The target is an ANTAR domain-containing protein from Caballeronia.

Target sequence: MTTNEHELLQGSSTDHRIADCHRMIEAQSERLAKAIFSGADPTQARVVLYCLKGSLSALEASKAAIALDVRASIHQSLFGTPNKSKTK

Starting minibinder sequence: SDADRLVEVLKTVAREFFSPETAERLARIIDEARRESDDPIEVLESIASRLKEEGERDLAIELAALGAGILKVLGRPPEANIVARQLAEFLQQ

Modelled complex:
């Protein structure tokens, strides 16, 4: 496994969470539809659906931020500044 | 309050998408964090910290993503962006 593959695997882990969020959105869309057709109050199901879509947006933004940090780390490696910190 | 709305939605999602045992455990952690702060950001940080201490990294990440989504729905994009940045740092571990 090369350094580039490790960086891709980090992106792949985020892609896995994005896929999980899509599955949750699909499941929640079905719950909302069932509430509407059964005459149940759809309010909470609709709120949850909107929040899951917001979560997806946050995960996508985090993926973009990870890509930026990878570029910064490559730049630092080329200029010999080794302590990337343990802020993680 | 926004912290109460956050807690309500987090608990609802937990009940819908996790096992009953996990959802009940999350509810206790969420309630403990809520009692410590009225600030939704601090509540989310406390939840994530408690879950990390228990070895539940994946749950901590999922609740942070949900928290960011909830903040956007509540009309608080700057706070959602703060949580999204923290989430990015979390995912890089």
């Amino acid at each position: 496994m090369t350094t580039n593959e490790h960086e891709l695997l980090q992106g792949s882990s985020t892609d896995h969470r994005i896929a999980d969020c899509h599955r949750m959105i699909e499941a929640q869309s079905e719950r909302l539809a069932k509430a509407i057709f059964s005459g149940a109050d759809p309010t909470q199901a609709r709120v949850v659906l909107y929040c899951l879509k917001g979560s997806l947006s946050a995960l996508e933004a985090s993926k973009a931020a990870i890509a930026l940090d990878v570029r910064a780390s490559i730049h630092q490696s080329l200029f010999g500044t080794p302590n990337k910190s343990k802020t993680k | 309050s926004d912290a109460d709305r956050l807690v309500e939605v987090l608990k609802t999602v937990a009940r819908e998408f996790f096992s009953p045992e996990t959802a009940e455990r999350l509810a206790r952690i969420i309630d403990e964090a809520r009692r410590e702060s009225d600030d939704p950001i601090e509540v989310l940080e406390s939840i994530a910290s408690r879950l990390k201490e228990e070895g539940e990294r994946d749950l901590a990440i999922e609740l942070a993503a949900l928290g960011a989504g909830i903040l956007k729905v509540l009309g608080r994009p700057p706070e959602a962006n703060i949580v999204a940045r923290q989430l990015a740092e979390f995912l890089q571990q």

All structures and binding effects described here are predicted by computation, and none has been measured in a laboratory.

## Candidate 1: A65T

A65T, in binder helix 4, is predicted to weaken binding. In the parent, the best design so far, this alanine lies against target L59 and makes a backbone hydrogen bond with target S55. With threonine, the binder cannot be placed reliably on the target. A branched, partly polar side chain is probably awkward where the helices approach so closely. The starting design remains the parent.

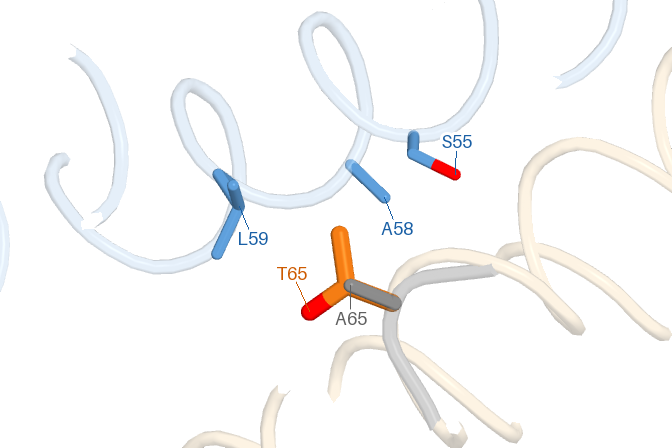
A65T laid onto the parent's pose beside target S55, A58 and L59, with the old side chain in gray, the new one in orange and target residues in blue. Throughout, dashed lines are the polar contacts of just the one model drawn; the text goes by what most predictions agree on, which may be fewer bonds.

## Candidate 2: E45Q, E62R, I70V

With E45Q, E62R and I70V, the binder is predicted to bind much more tightly. Position 45, in helix 3, makes no lasting contact before or after. In helix 4, V70 rests on target C51 as the isoleucine did. The visible change is at binder position 62, where the glutamate had no consistent partner and the arginine forms a salt bridge with target D20, although it also approaches the positive charges of target R17 and R23.

The salt bridge is a plausible contributor, but its effect cannot be separated from those of the other substitutions. All three pass into the new parent.

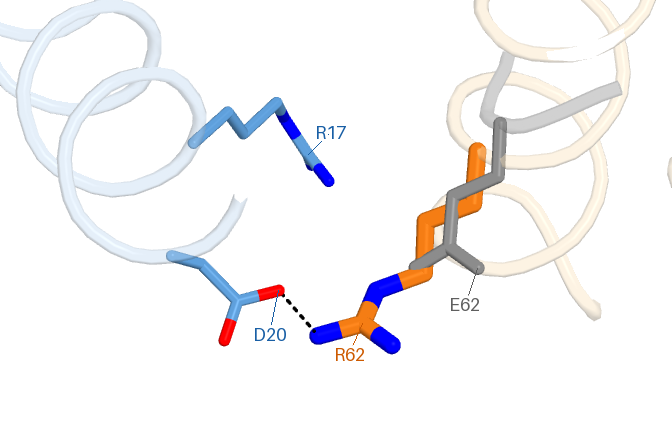
E62R shown with target R17 and D20.

## Candidate 3: V9M

The modelled interaction gets weaker with V9M, in helix 1. The parent's valine sits snugly against target C51, whereas methionine only grazes target V47 and C51. The hydrogen bond from binder T12 to target Q44 also disappears. Both side chains are hydrophobic, so shape is the likely issue: a compact valine seems to fit this spot better than a long, flexible chain. The parent keeps V9.

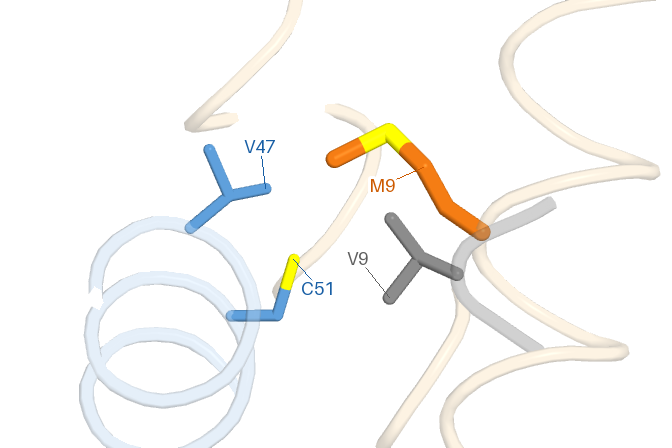
V9M shown with target V47 and C51.

## Candidate 4: F17L, K72R, A84M

Together, F17L, K72R and A84M are expected to reduce affinity sharply. Each alters a contact in a different binder helix. F17, in helix 1, covers target M24, A27 and L52. K72, in helix 4, hydrogen-bonds to target S57. A84, in helix 5, touches target A58 and has a backbone hydrogen bond with target S62.

The candidate yields no dependable arrangement of the complex, so its new contacts cannot be read. Leucine may cover the hydrophobic patch less well than an aromatic ring, but any of the three could be responsible, and none is kept.

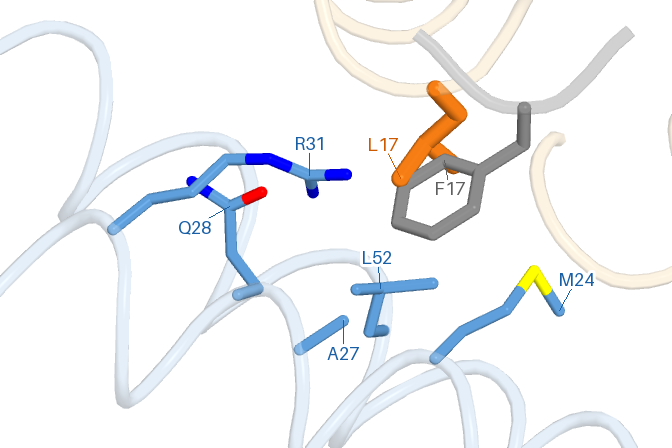
F17L shown with target M24, A27, Q28, R31 and L52.

## Candidate 5: I61L, L91M

The pair I61L and L91M is predicted to destabilize the complex. In helix 4, I61 leans on target R17, and leucine loses that contact. In helix 5, L91 brushes target Q10, T14, R17, S62 and I66, while methionine settles against T14 and makes a backbone hydrogen bond with Q10. Binder T12 also gains contact with target Q44.

These gains do not add up to a better design. Isoleucine's branching may help it meet the hydrocarbon stem of target R17, though the pair does not isolate that effect. The parent is unchanged.

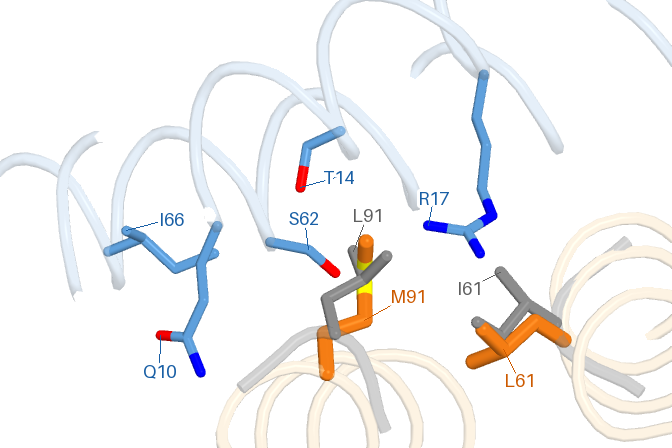
L91M and I61L shown with target Q10, T14, R17, S62 and I66.

## Candidate 6: E16R, R62L, L91A

A binder carrying E16R, R62L and L91A is predicted to bind more weakly. In helix 1, E16 lies along target R31 and makes a backbone hydrogen bond with it. Arginine still touches R31, but loses the bond and brings two positive charges together. Binder L62 gives up the salt bridge to target D20 and only skims target R17, C21 and M24, while binder A91 makes no persistent contact.

Binder D58 picks up a hydrogen bond to target S13 and contact with target R17, apparently too little to compensate. Repulsion and lost contacts could both contribute, and all three substitutions are dropped.

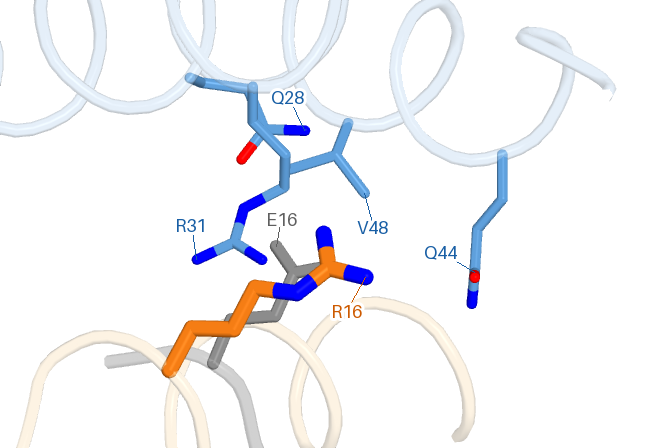
E16R shown with target Q28, R31, Q44 and V48.

## Candidate 7: G69S, K72Q, L91A

G69S, K72Q and L91A are predicted to weaken binding greatly. Binder G69, in helix 4, sits lightly against target C51, G54 and S55, where even a serine side chain might crowd the surfaces. Glutamine at binder position 72 removes the charge and shortens the side chain that reached target S57, and alanine at 91 trims a loosely engaged leucine. No trustworthy binding position emerges, so these explanations stay tentative. The parent stands.

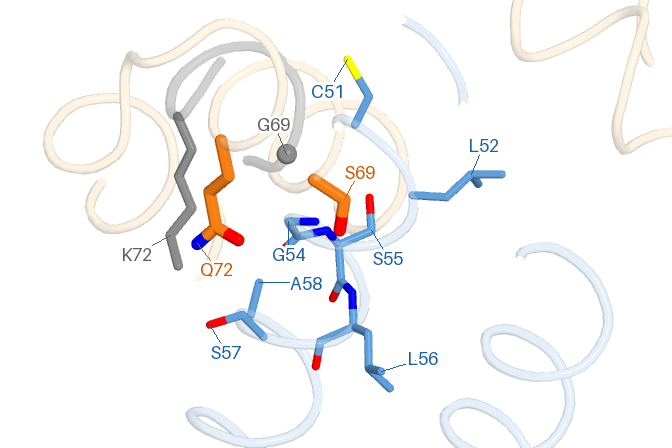
G69S and K72Q laid onto the parent's pose, with target C51, L52, G54, S55, L56, S57 and A58.

## Candidate 8: V9D, L66P, K72R

The modelled interaction becomes far weaker with V9D, L66P and K72R. Aspartate puts a charge where binder V9 met target C51. Proline lands within helix 4, where the backbone of L66 hydrogen-bonds to target S55, and it lacks the amide hydrogen that a regular helix needs. Arginine again replaces the lysine that bonds to target S57.

The prediction does not settle on a credible complex. Burying a charge and distorting a helix are both likely liabilities, so little can be concluded about K72R itself. None of the three is carried forward.

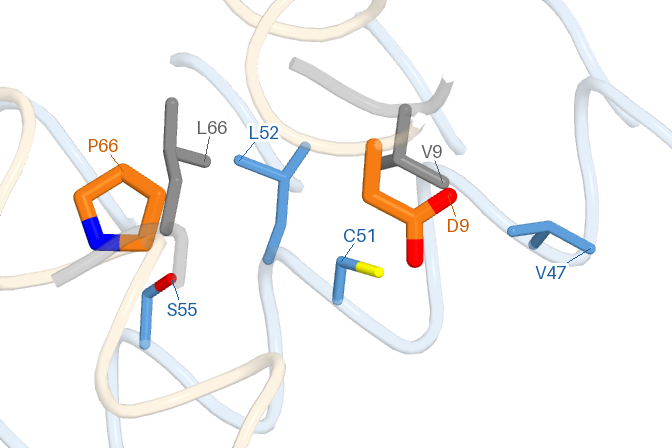
V9D and L66P shown with target V47, C51, L52 and S55.

## Candidate 9: E16D

E16D is expected to leave affinity essentially unchanged. Like the glutamate, the shorter aspartate touches target R31 and keeps the backbone hydrogen bond to it. This helix 1 position appears to accept either acid, which makes sense opposite an arginine. With nothing gained, the parent retains E16.

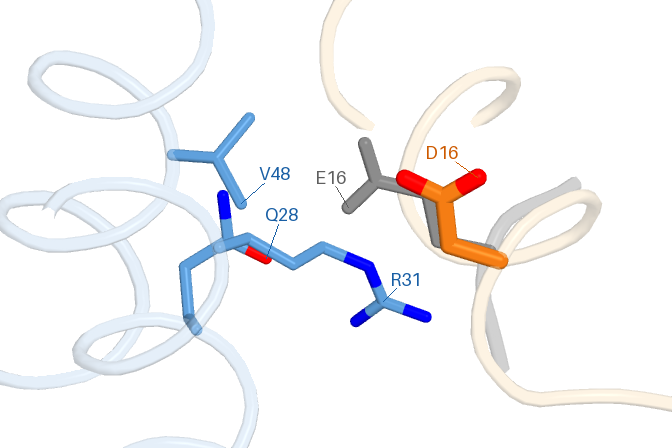
E16D shown with target Q28, R31 and V48.

## Candidate 10: Q92R

Q92R, at the end of helix 5, is predicted to strengthen binding. The glutamine touches target I66 and hydrogen-bonds to target D69. Arginine turns the latter interaction into a salt bridge, although contact with I66 is not evident in this model. Pairing opposite charges is the likely source of the gain, and since the substitution is made alone, the improvement belongs to this position. This candidate becomes the parent.

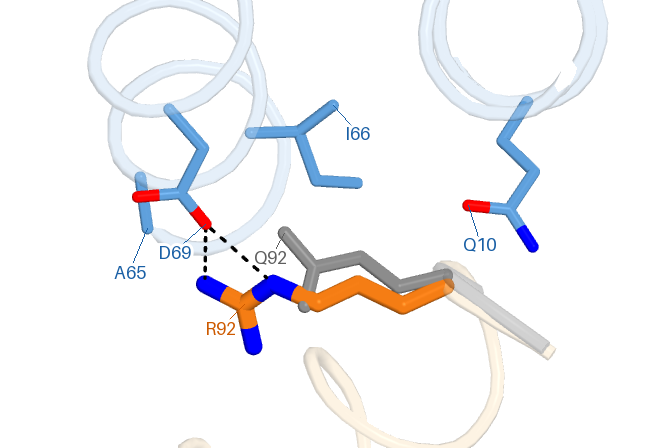
Q92R shown with target Q10, A65, I66 and D69.

## Candidate 11: T12N, A68M, Q93N

Combining T12N, A68M and Q93N is predicted to destabilize the complex severely. In helix 1, T12 both hydrogen-bonds to target Q44 and touches target V48, a mixed role suited to its hydroxyl and methyl groups. In helix 4, A68 just reaches target A58. Q93, the binder's last residue, has no regular partner.

The way this candidate docks is too uncertain to interpret. Asparagine at 12 lacks threonine's methyl, and methionine at 68 may be too bulky, but neither is tested alone. The parent stays as it is.

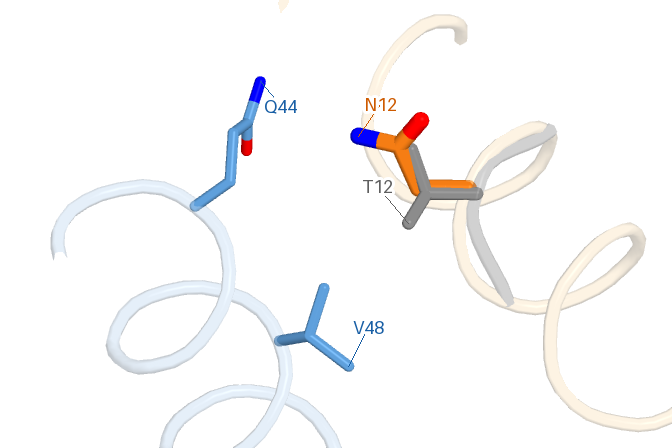
T12N shown with target Q44 and V48.

## Candidate 12: A84I

With A84I, the binder is predicted to bind more tightly. In the current parent, this helix 5 alanine makes only glancing contact with target A58 and S62. Isoleucine fits against target A58 and A61 and makes a backbone hydrogen bond with S62. The small target alanines seem to leave room for a larger hydrophobic group. Methionine at this position came with other substitutions in candidate 4, so that result says little about the available space.

The rest of the interface adjusts. Binder V13 gains contact with target L52, and binder R62 with target R17 and D20. The backbone hydrogen bonds from binder E16 to target R31 and from binder A65 to target S55 are lost, as is the contact of binder L87 with target A58. I84 is carried into the new parent.

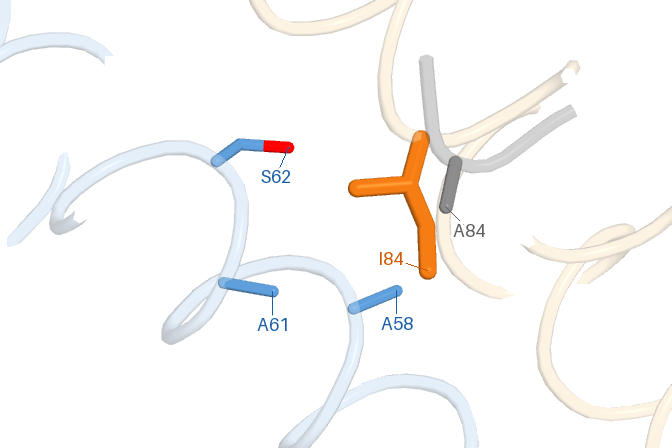
A84I shown with target A58, A61 and S62.

## Candidate 13: R62D, E89R

R62D and E89R are together expected to enhance affinity. Binder R62 paired with target D20 while sitting close to the positive target R17. Aspartate reverses this arrangement, forming a salt bridge with R17 while lying near the negative D20. Position 89, in helix 5, makes no sustained contact as either residue.

Binder D58 now also rests against target R17, binder R57 no longer crowds that positive charge, and binder F18 reaches target M24. Binder T12 loses contact with target V48. An acidic cluster around R17 may explain the gain, but charge alone is not the whole story, since the original E62 found no stable partner. A longer-range effect of E89R is also possible. Both substitutions enter the new parent.

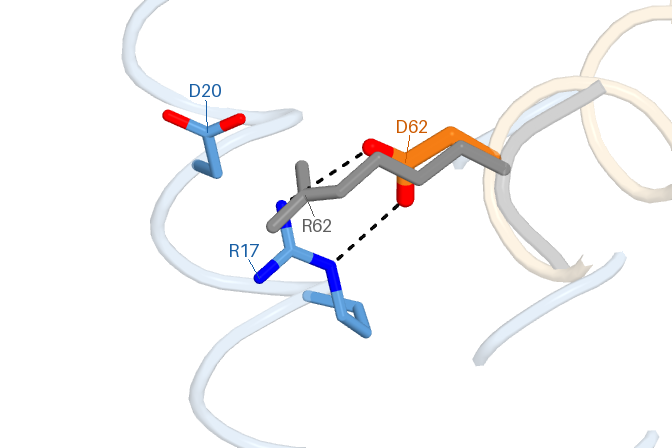
R62D shown with target R17 and D20.

## Candidate 14: V73E

The modelled interaction is about as strong with V73E as without it. At this helix 4 position, glutamate lies against target Y50 and C51 just as valine does, and binder L66 gains contact with target L52. Presumably the glutamate's methylene groups supply the contact while its charge stays near solvent. The parent keeps V73.

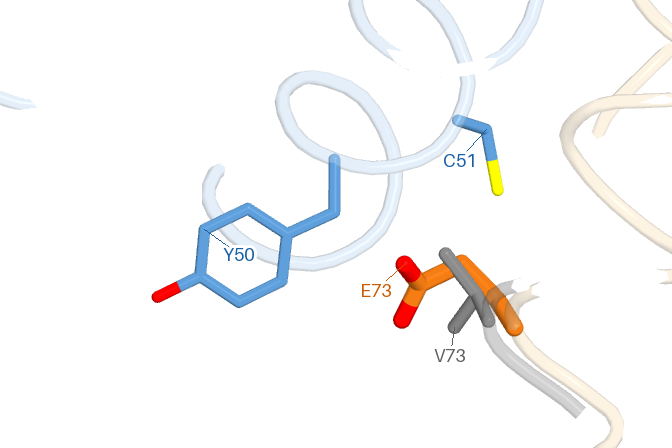
V73E shown with target Y50 and C51.

## Candidate 15: A88E

A88E, in helix 5, is predicted to weaken binding. The alanine sits against target S62, and glutamate extends the contact to target A65. Elsewhere, binder T12 regains target V48, binder A65 recovers its backbone hydrogen bond to target S55, and binder K72 meets target G54. Binder D62 also moves away from target D20.

However, binder F18 loses target M24, and binder D58 no longer nestles against target R17. The larger side chain may shift the binder's seating, though the mixed contact changes do not clearly explain the result. A88 is retained.

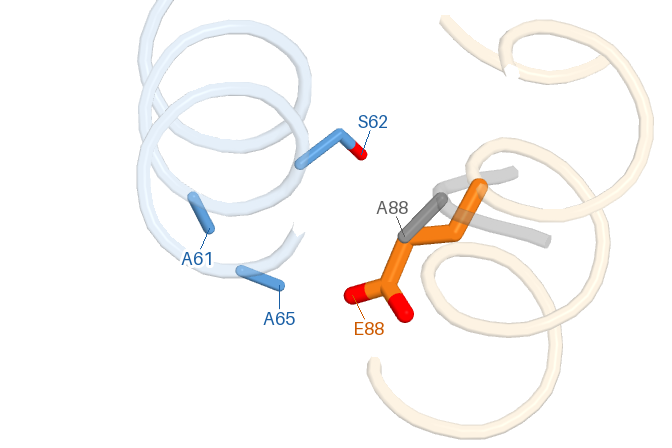
A88E shown with target A61, S62 and A65.

## Candidate 16: I61V, L66Y, A88L

The combination of I61V, L66Y and A88L is expected to reduce affinity substantially. Binder V61 preserves the contact with target R17. Binder L66 lay against target C51 and S55, with a backbone hydrogen bond to S55, and tyrosine trades these for target M24 and L52. Binder L88 touches target S62 and A65, as the glutamate did.

Several other shifts echo candidate 15, including the restored contacts of binder T12 and A65 and the separation of binder F18 from target M24. Binder F17 also loses target A27. The resemblance suggests that bulk at 88 is unwelcome whether charged or hydrophobic, and the redirected side chain at 66 may add to the cost. The parent is kept.

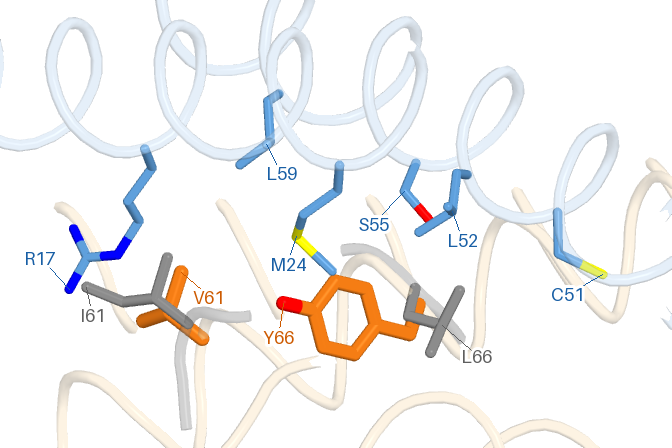
L66Y and I61V shown with target R17, M24, C51, L52, S55 and L59.

## Candidate 17: Q93N

Q93N is predicted to make no real difference to binding. The terminal glutamine only brushes target Q10, and asparagine loses that faint contact at no apparent cost. This suggests that the large loss in candidate 11 came from T12N, A68M or both. The substitution is not adopted.

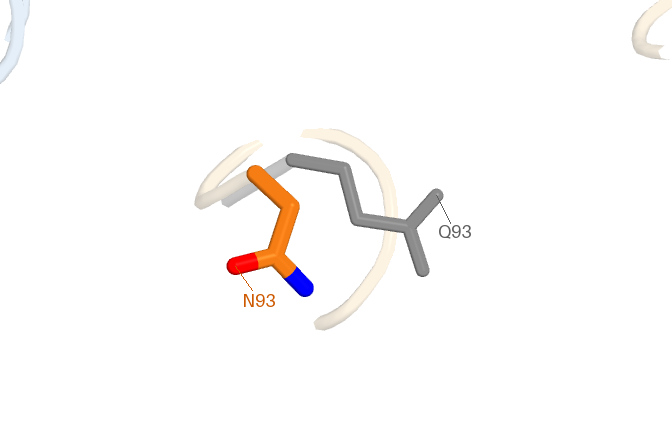
Q93N, with no target residue close enough to be drawn.

## The final design

The best design overall is candidate 13, which differs from the start by E45Q, E62D, I70V, A84I, E89R and Q92R. It is predicted to bind much more tightly than the starting design, and its interface is modelled with confidence.

Final sequence: SDADRLVEVLKTVAREFFSPETAERLARIIDEARRESDDPIEVLQSIASRLKEEGERDLAIDLAALGAGVLKVLGRPPEANIVIRQLARFLRQ

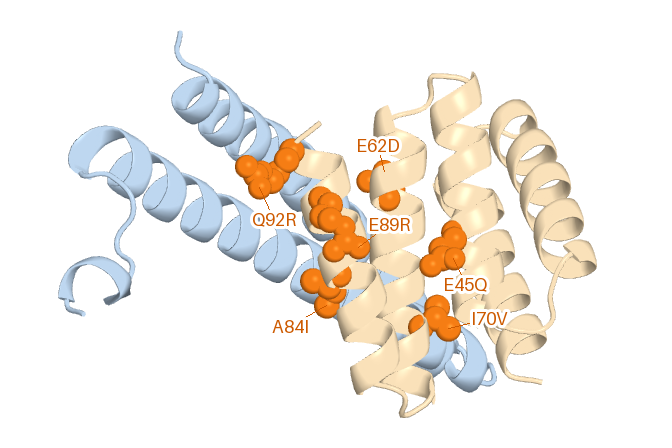
The whole final complex, with the target in pale blue, the binder in pale orange and side chains that differ from the start as orange spheres.

## What this target wants from a binder

The predictions favor a closely fitted hydrophobic center. Binder V9, L66, V70 and V73 surround target C51, while binder V13, F17 and F18 cover the patch formed by target M24, A27 and L52. In helix 5, isoleucine at 84 suits the surface over target A58 and A61, and L91 meets target I66.

Around this center, they favor complementary charges: arginine at binder 92 for target D69, either acid at binder 16 for target R31, and aspartates at binder 58 and 62 for target R17, supported by I61. Binder K72 supplies a hydrogen bond to target S57, though its value is never tested alone. Binder positions 73 and 93 tolerate the replacements tried.

The predictions argue for keeping alanine at binder 65 and 88 and avoiding methionine at 9. On weaker evidence from combined substitutions, they also discourage larger residues at binder 68 and 69, proline or tyrosine at 66, a charge at 9 and a positive side chain facing target R31.